Side-chain replacements in a minibinder for a MerR family regulator

The target is a MerR family DNA-binding transcriptional regulator from Bacillales, possibly one domain of it.

Target: MKKQETYSISQLAQEFDISTRTIRYYEERGLLNPERTPGGTRRYTKGVRARLKLILRGKRFGFSLNEIKEMIDLFYEDRTGVKQLERTIEYGMEKIKQVEEQIEELMALRDELLSFKEDFEARLRELKHELKQKENKV

Starting design: SKKIYKKIFKAFKAEIKKLKKKLKKLEKEIEKLAKSGDEGSKEKLERLRREAVRVFAKLILVKSFKQFLQSLFEFFEAE

Predicted complex (target, then binder):
Amino acid sequence: MKKQETYSISQLAQEFDISTRTIRYYEERGLLNPERTPGGTRRYTKGVRARLKLILRGKRFGFSLNEIKEMIDLFYEDRTGVKQLERTIEYGMEKIKQVEEQIEELMALRDELLSFKEDFEARLRELKHELKQKENKV
Amino acid sequence: SKKIYKKIFKAFKAEIKKLKKKLKKLEKEIEKLAKSGDEGSKEKLERLRREAVRVFAKLILVKSFKQFLQSLFEFFEAE
Repeated sequence: MKKQETYSISQLAQEFDISTRTIRYYEERGLLNPERTPGGTRRYTKGVRARLKLILRGKRFGFSLNEIKEMIDLFYEDRTGVKQLERTIEYGMEKIKQVEEQIEELMALRDELLSFKEDFEARLRELKHELKQKENKV
Repeated sequence: SKKIYKKIFKAFKAEIKKLKKKLKKLEKEIEKLAKSGDEGSKEKLERLRREAVRVFAKLILVKSFKQFLQSLFEFFEAE
């Protein structure tokens, strides 16, 4: 019977559908701290795997790597988890609010562009009509 | 700790369900007004479309944040 206590970089890359280069990049950024075998091979514990998953989901939500690092660090400041969780929810709600504000700005821009397009098309129809009237006066 | 996470996940699940229901209702109303082609409904149609964008965006953001919180809970449990 086999029981895996650690993961290889290839196993994690395959599981999360990312490159091994991406996993090494997160290590370089100080976000992952894998162990090493005596032969120098990276060994990923269950805890490091959980951290990788957290990083990837944080990126999907729209957090920067620096923001994700802060949230991980908050966990170590309050071992009860209550303050860390409350602060994380506050950050997430603020990010949602920021994105909602950006959506409002983009919708306003779209409205301006559509108005300009309508004005242009109306002027084009007027020019076509003027040209057709000149052709008929002969 | 674990009890708090369960309450939070239940709250997010309920909010997601509410947003899905609201979006579905908006999509049906938008389709109905778009098919009518009535000049008097154009302003209402645009308002509904904007609201649908807001609700859809909120739904995606809340779902994504809930997934992030799930990963945070898993990370906490692994530590």

The 79-residue binder lies against the target mainly through its second helix. There, Leu61, Phe65, Phe68, Leu72 and Phe75 meet a largely nonpolar helical surface, with salt bridges on either side. Its first helix touches target Leu85, Ile89 and Met93. All structures and binding changes here are computed, and none is confirmed by measurement.

Variant 1 combines I4V, R54A and F68N. Binder Ile4 touches target Leu85, Arg54 pairs with target Glu104, and Phe68 nestles among target Leu54, Arg57, Gly58, Phe63 and Met71. With these replacements, the binder is predicted to hold the target far less firmly. No reliable pose emerges. Putting a small amide in place of the enclosed ring is a plausible cause, though the other changes may contribute.

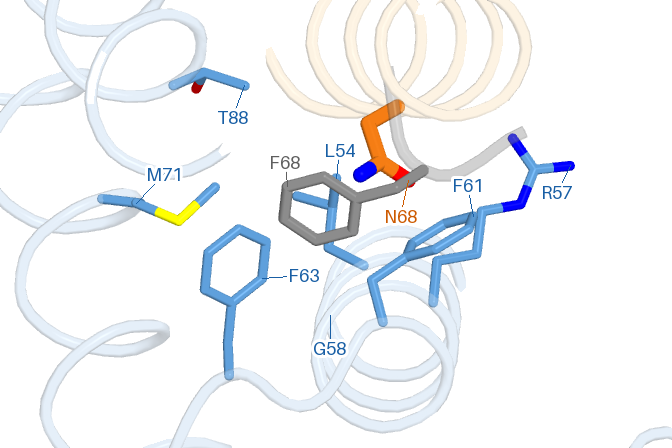
F68N is shown with target Leu54, Phe63 and Met71, with the old side chain gray, the new one orange and target residues blue. Dashes in these pictures mark polar contacts in a single prediction; the text goes by what most predictions agree on, which may be fewer bonds.

Variant 2 makes S64R, Q67E and A78N. Binder Ser64 touches target Phe61, Gln67 hydrogen-bonds to target Arg57 through a backbone contact, and Ala78 grazes the target near Gly47. The modelled interaction benefits, and this becomes the best design so far. Arg64 lies along target Arg60 and Phe61 and hydrogen-bonds to the Arg60 backbone, despite the like charges. Glu67 stays against target Arg57, and Asn78 meets target Gly47. Fuller packing may help, but no single replacement can be credited.

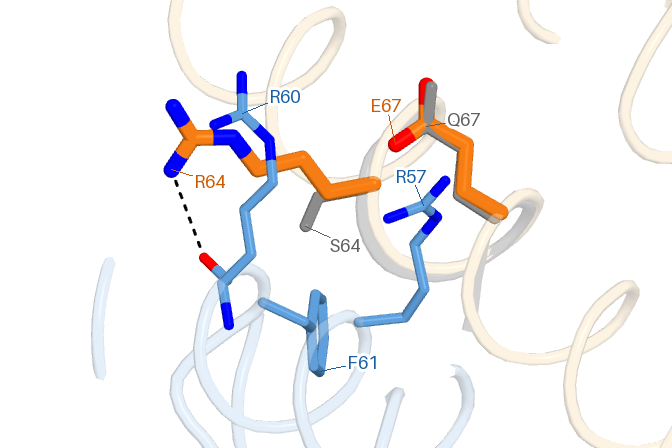
S64R and Q67E are shown with target Arg57, Arg60 and Phe61.

Variant 3 makes E79N at the binder's last residue, which touches target Phe75 and hydrogen-bonds to target Tyr76. Our model suggests that this does not affect recognition, and it is not kept. Asn79 bonds to the backbone of target Gly47 instead, apparently an even trade.

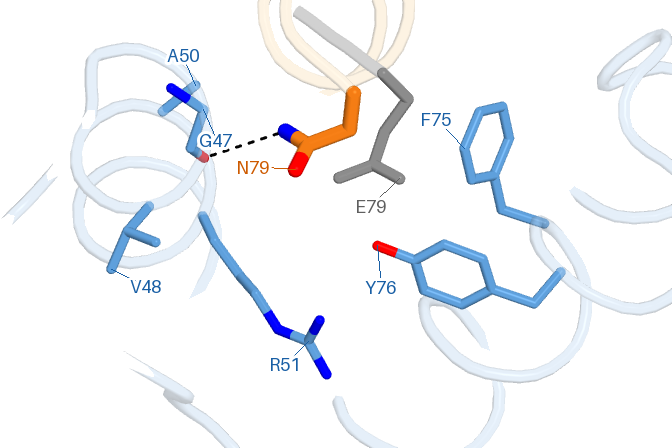
E79N is shown with target Gly47, Phe75 and Tyr76.

Variant 4 makes F75K, replacing a binder ring that rests on target Arg51, Leu54, Ile72 and Phe75. This is predicted to render the binder less potent at binding. Lys75 loses that packing and sits near target Arg51, while binder Glu74 loses its salt bridge to target Lys53. Lost nonpolar contact and charge repulsion probably both count.

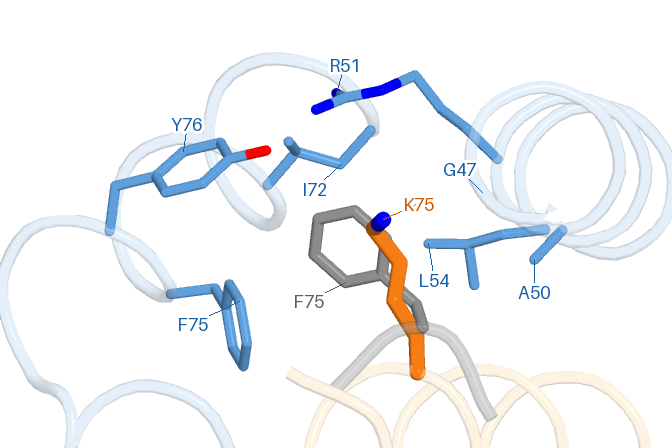
F75K is shown with target Arg51, Leu54, Ile72 and Phe75.

Variant 5 pairs R50K with S71A. Binder Arg50 touches target Met107 and pairs with Asp111, close to the target's positive Arg110. Binder Ser71 touches target Leu54. Grafting both onto the best design so far improves its predicted grip, and both are carried forward. Lys50 keeps the Met107 and Asp111 contacts without crowding Arg110, and Ala71 fits against target Lys53, Leu54 and Arg57. Less repulsion, a helix-favoring methyl group, or both could be responsible.

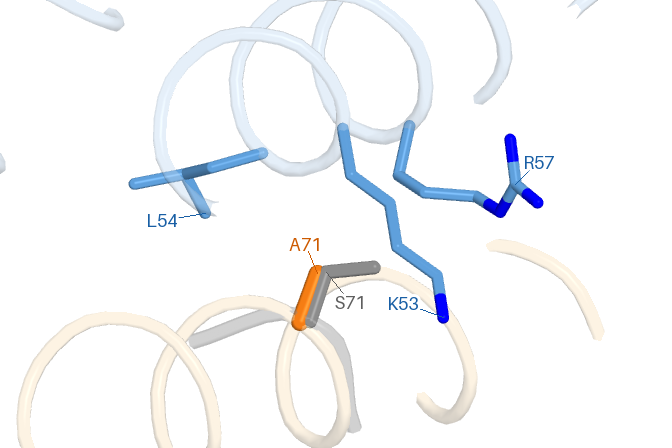
S71A is shown with target Lys53, Leu54 and Arg57.

Variant 6 makes E74I and N78M. Binder Glu74 pairs with target Lys53, and Asn78 now touches target Lys46. With these replacements, the binder is expected to hold the target about as firmly, and neither is kept. Ile74 finds no lasting partner, Met78 still touches target Lys46, and binder Glu67 gains contact with target Arg57. The salt bridge seems dispensable, unless that gain offsets its loss.

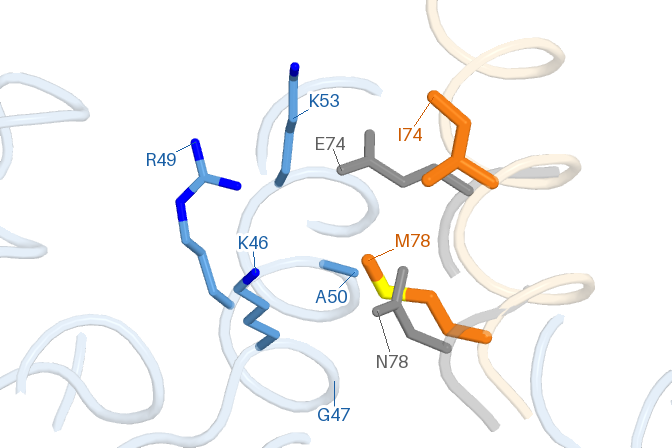
N78M and E74I are shown with target Lys46 and Lys53.

Variant 7 makes R64I and N78A, replacing binder residues that meet target Arg60 and Phe61, and target Lys46, respectively. The computed interaction is essentially unaffected, so the best design so far stands. Ile64 keeps the packing without the hydrogen bond, and Ala78 only brushes the target. This suggests that covering target Arg60 and Phe61 matters more than bonding there.

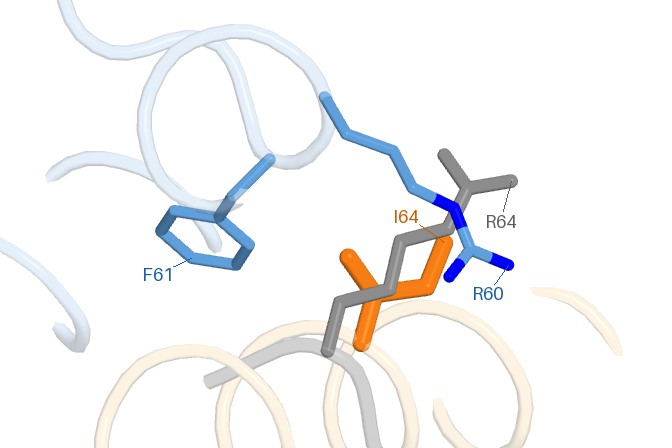
R64I is shown with target Arg60 and Phe61.

Variant 8 combines L61P, F76M and N78D. Binder Leu61 sits on target Ile96 and Val99, Phe76 on target Phe75, and Asn78 on target Lys46. Our model suggests that the combination hinders recognition. Met76 and Asp78 retain their partners, but Pro61 hardly reaches the target, and binder Phe65 leaves target Met93. Proline is the likeliest cause, since it disrupts helices as well as shortening this side chain.

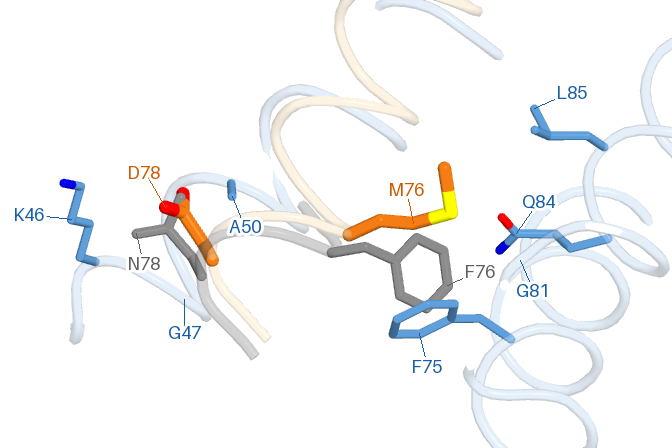
F76M and N78D are shown with target Lys46, Ala50 and Phe75.

Variant 9 repeats E79N, now alongside Lys50 and Ala71, with binder Glu79 still bonded to target Tyr76. The replacement is predicted to leave the binder neither more nor less potent, and is set aside. Asn79 again bonds to target Gly47 and adds a backbone hydrogen bond with target Arg79. The chain end seems able to swap partners at little cost.

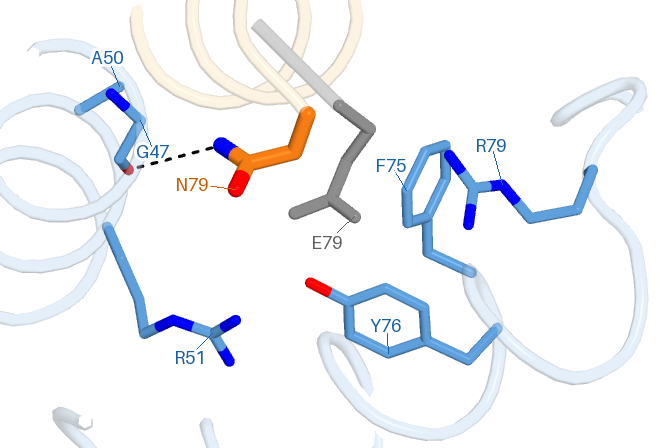
E79N is shown with target Gly47, Tyr76 and Arg79.

Variant 10 pairs L69N with E79V. Binder Leu69 skims target Leu85 and Thr88, and Glu79 bonds to target Tyr76. Grafting these onto the best design so far loosens its modelled grip. Asn69 remains marginal, while Val79 rests on target Phe75 and Tyr76 without a hydrogen bond. That lost bond, or a polar amide beside nonpolar surface, may account for the decline.

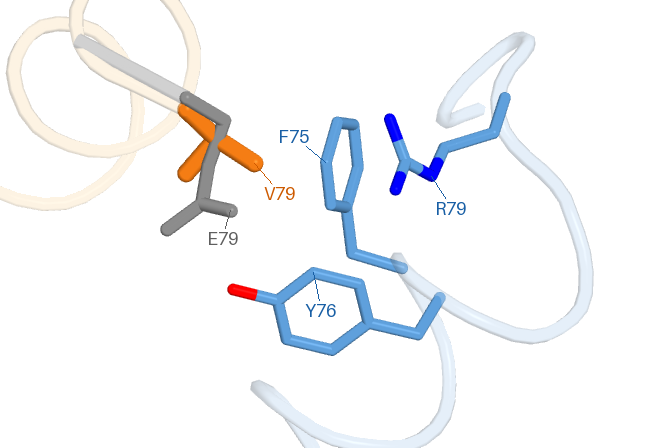
E79V is shown with target Phe75, Tyr76 and Arg79.

Variant 11 combines F65Q, E67A and F76Y. Binder Phe65 is surrounded by target Phe61, Phe63, Thr88, Ile89, Gly92 and Met93. Binder Glu67 grazes target Arg57 and Arg60, and Phe76 touches target Phe75. With these replacements, the binder is predicted to hold the target far less firmly. Gln65 reaches only target Gly92, whereas Ala67 and Tyr76 change little. Emptying this hydrophobic pocket probably dominates.

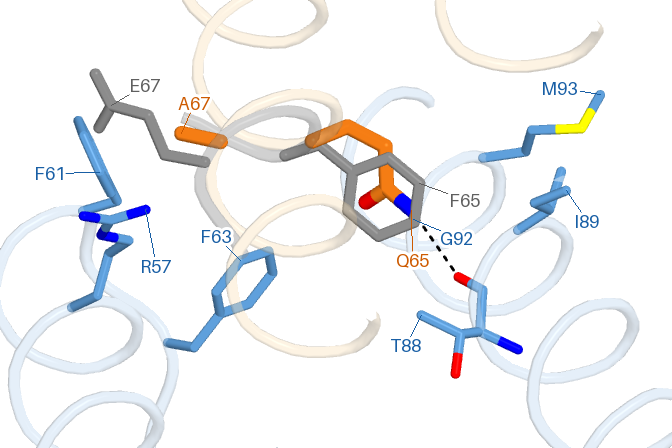
F65Q and E67A are shown with target Arg57, Phe61, Phe63 and Gly92.

Variant 12 makes F12H, R54K and V62L. Binder Phe12 now only brushes target Met93, Arg54 touches target Met107 and pairs with Glu104, and Val62 has no regular partner. The predicted interaction suffers. Lys54 keeps the salt bridge but packs less against target Glu104, His12 loses contact, and Leu62 grazes target Ile96. Binder Phe65 also leaves target Ile89. These small shifts do not single out a cause.

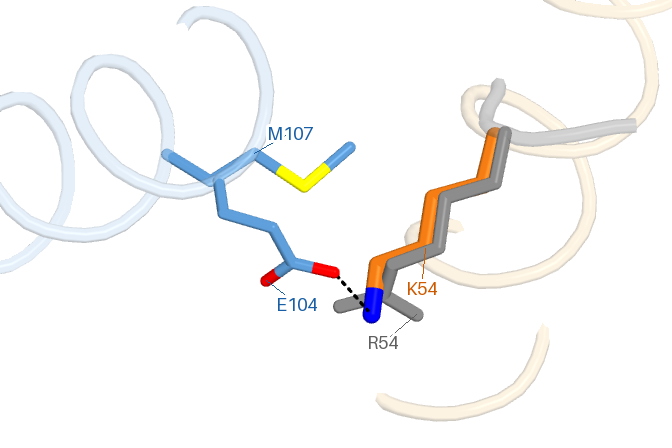
R54K is shown with target Glu104 and Met107.

Variant 13 makes L61H alone, where the binder's leucine covers target Ile96 and Val99. Our model suggests that it hinders recognition. His61 touches only Val99, and binder Arg64 loses its bond to target Arg60. A flat, polar ring probably suits this aliphatic patch less well than leucine.

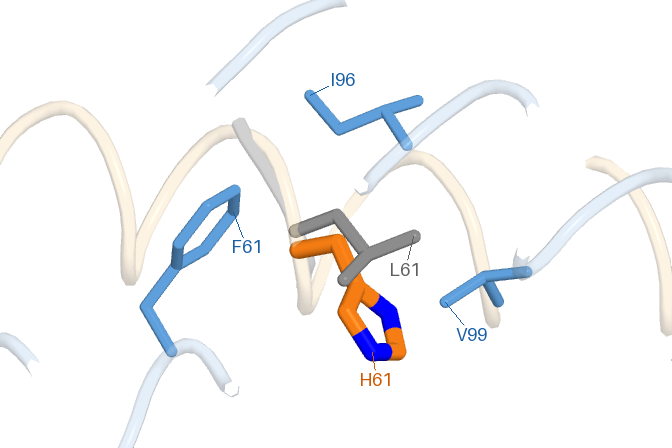
L61H is shown with target Phe61, Ile96 and Val99.

Variant 14 makes F76N, replacing a binder ring whose only partner is target Phe75. This renders the binder more potent in the prediction, and it becomes the best design so far. Asn76 keeps that contact and hydrogen-bonds to target Gln84, while binder Leu69 and Asn78 settle onto target Ile89 and Gly47, respectively. A small amide seems to suit this partly polar site better than a bulky ring.

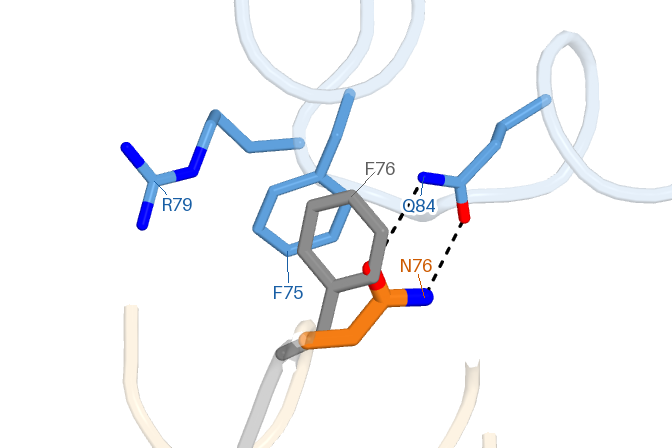
F76N is shown with target Phe75, Arg79 and Gln84.

Variant 15 makes F68P, where the binder's ring contacts target Leu54, Arg57, Gly58, Phe63, Met71 and Thr88. Grafting it onto the best design so far loosens the predicted grip. Pro68 meets only target Arg57, Phe61 and Phe63, and binder Arg64 stops packing against target Arg60. Proline likely underfills the pocket and strains the helix.

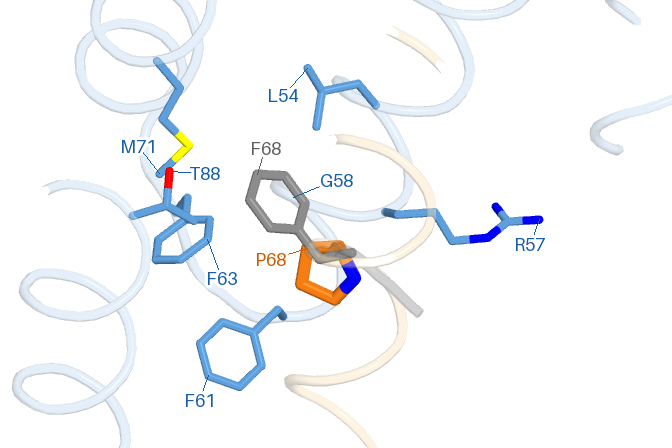
F68P is shown with target Leu54, Arg57, Phe61, Phe63 and Met71.

Variant 16 makes E79Q. Binder Glu79 now touches target Phe75 and forms hydrogen bonds with target Tyr76 and Arg79. With E79Q, the binder is expected to hold the target about as firmly, and glutamate stays. Gln79 reproduces these contacts, so the side-chain charge appears unnecessary.

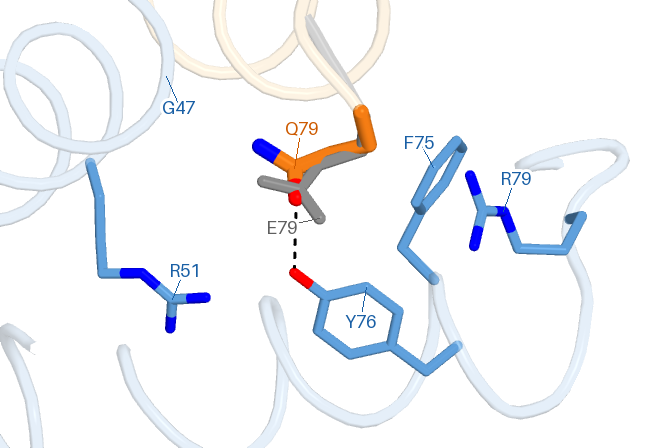
E79Q is shown with target Phe75, Tyr76 and Arg79.

Variant 17 combines S1R, F65L and L69W. Binder Ser1 grazes target Thr80, Phe65 fills its pocket, and Leu69 touches target Ile89. The modelled interaction suffers. Arg1 remains peripheral, and Leu65 keeps target Phe61, Phe63 and Gly92 but loses Thr88, Ile89 and Met93. Trp69 meets target Leu85, which binder Tyr5 no longer touches. An underfilled pocket, crowding by tryptophan, or both may be responsible.

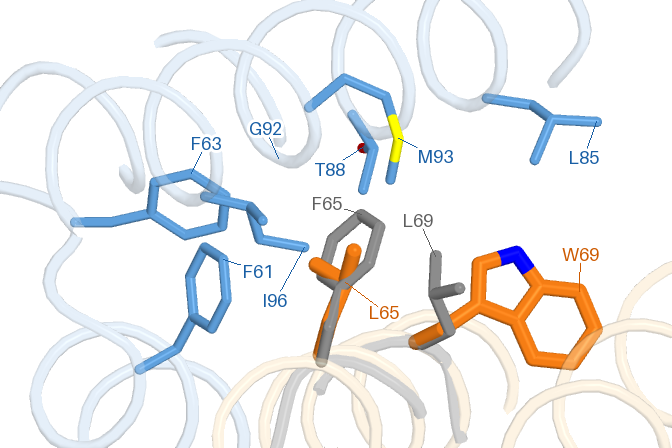
F65L and L69W are shown with target Phe61, Phe63, Leu85 and Met93.

Variant 18 combines R64M, L72D and F75V. Binder Arg64 lies on target Arg60 and Phe61, Leu72 on target Leu54, Gln84 and Thr88, and Phe75 on target Arg51, Leu54 and Ile72. Our model suggests that these greatly hinder recognition. No dependable pose results. Since isoleucine appears tolerated at position 64, the likelier causes are the charged Asp72 and the smaller Val75, both replacing residues that cover target Leu54.

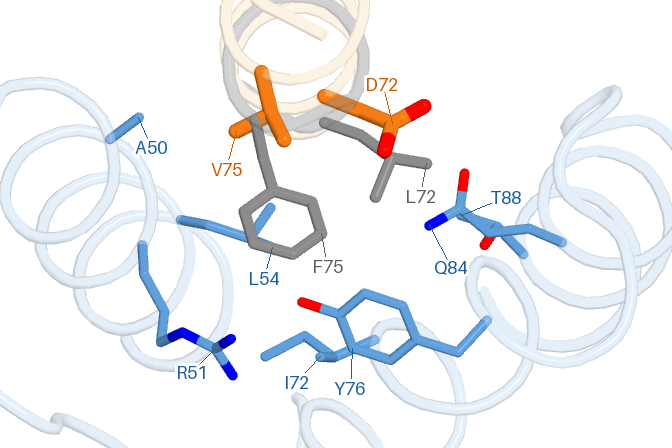
F75V and L72D are shown with target Arg51, Leu54, Ile72 and Thr88, with the variant laid onto the earlier design's pose.

The best design overall is variant 14, which carries R50K, S64R, Q67E, S71A, F76N and A78N. It is predicted to bind far better than the start, with a confidently modelled interface.

Final design: SKKIYKKIFKAFKAEIKKLKKKLKKLEKEIEKLAKSGDEGSKEKLERLRKEAVRVFAKLILVKRFKEFLQALFEFNENE

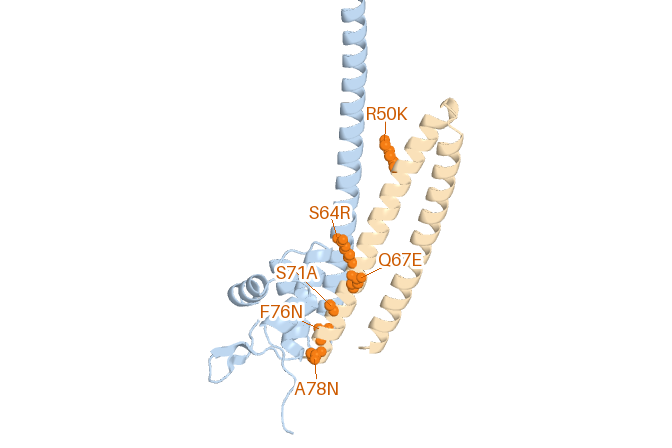
The final complex is shown with the target pale blue, the binder pale orange and side chains that differ from the start as orange spheres.

The predictions favor a continuous hydrophobic stripe on the binder's second helix. Leu61 covers target Ile96 and Val99, Phe65 and Phe68 fill the pockets beside target Phe63, and Leu72 and Phe75 flank target Leu54. Single replacements support this at binder positions 61, 68 and 75, while the evidence at 65 and 72 comes from combinations.

Around the stripe, the predictions favor binder Asn76 for its reach to target Gln84. Ala71 and a side chain at 64 large enough to cover target Arg60 and Phe61 also suit, though neither is tested alone. Positive binder residues at 50, 54 and 58 face target Asp111, Glu104 and Glu100, while binder Glu46, Glu67 and Glu74 face positive target residues. Binder positions 74, 78 and 79 appear more tolerant. The changes to avoid, by these predictions, are proline within the binding helix and polar, charged or smaller side chains in the hydrophobic stripe.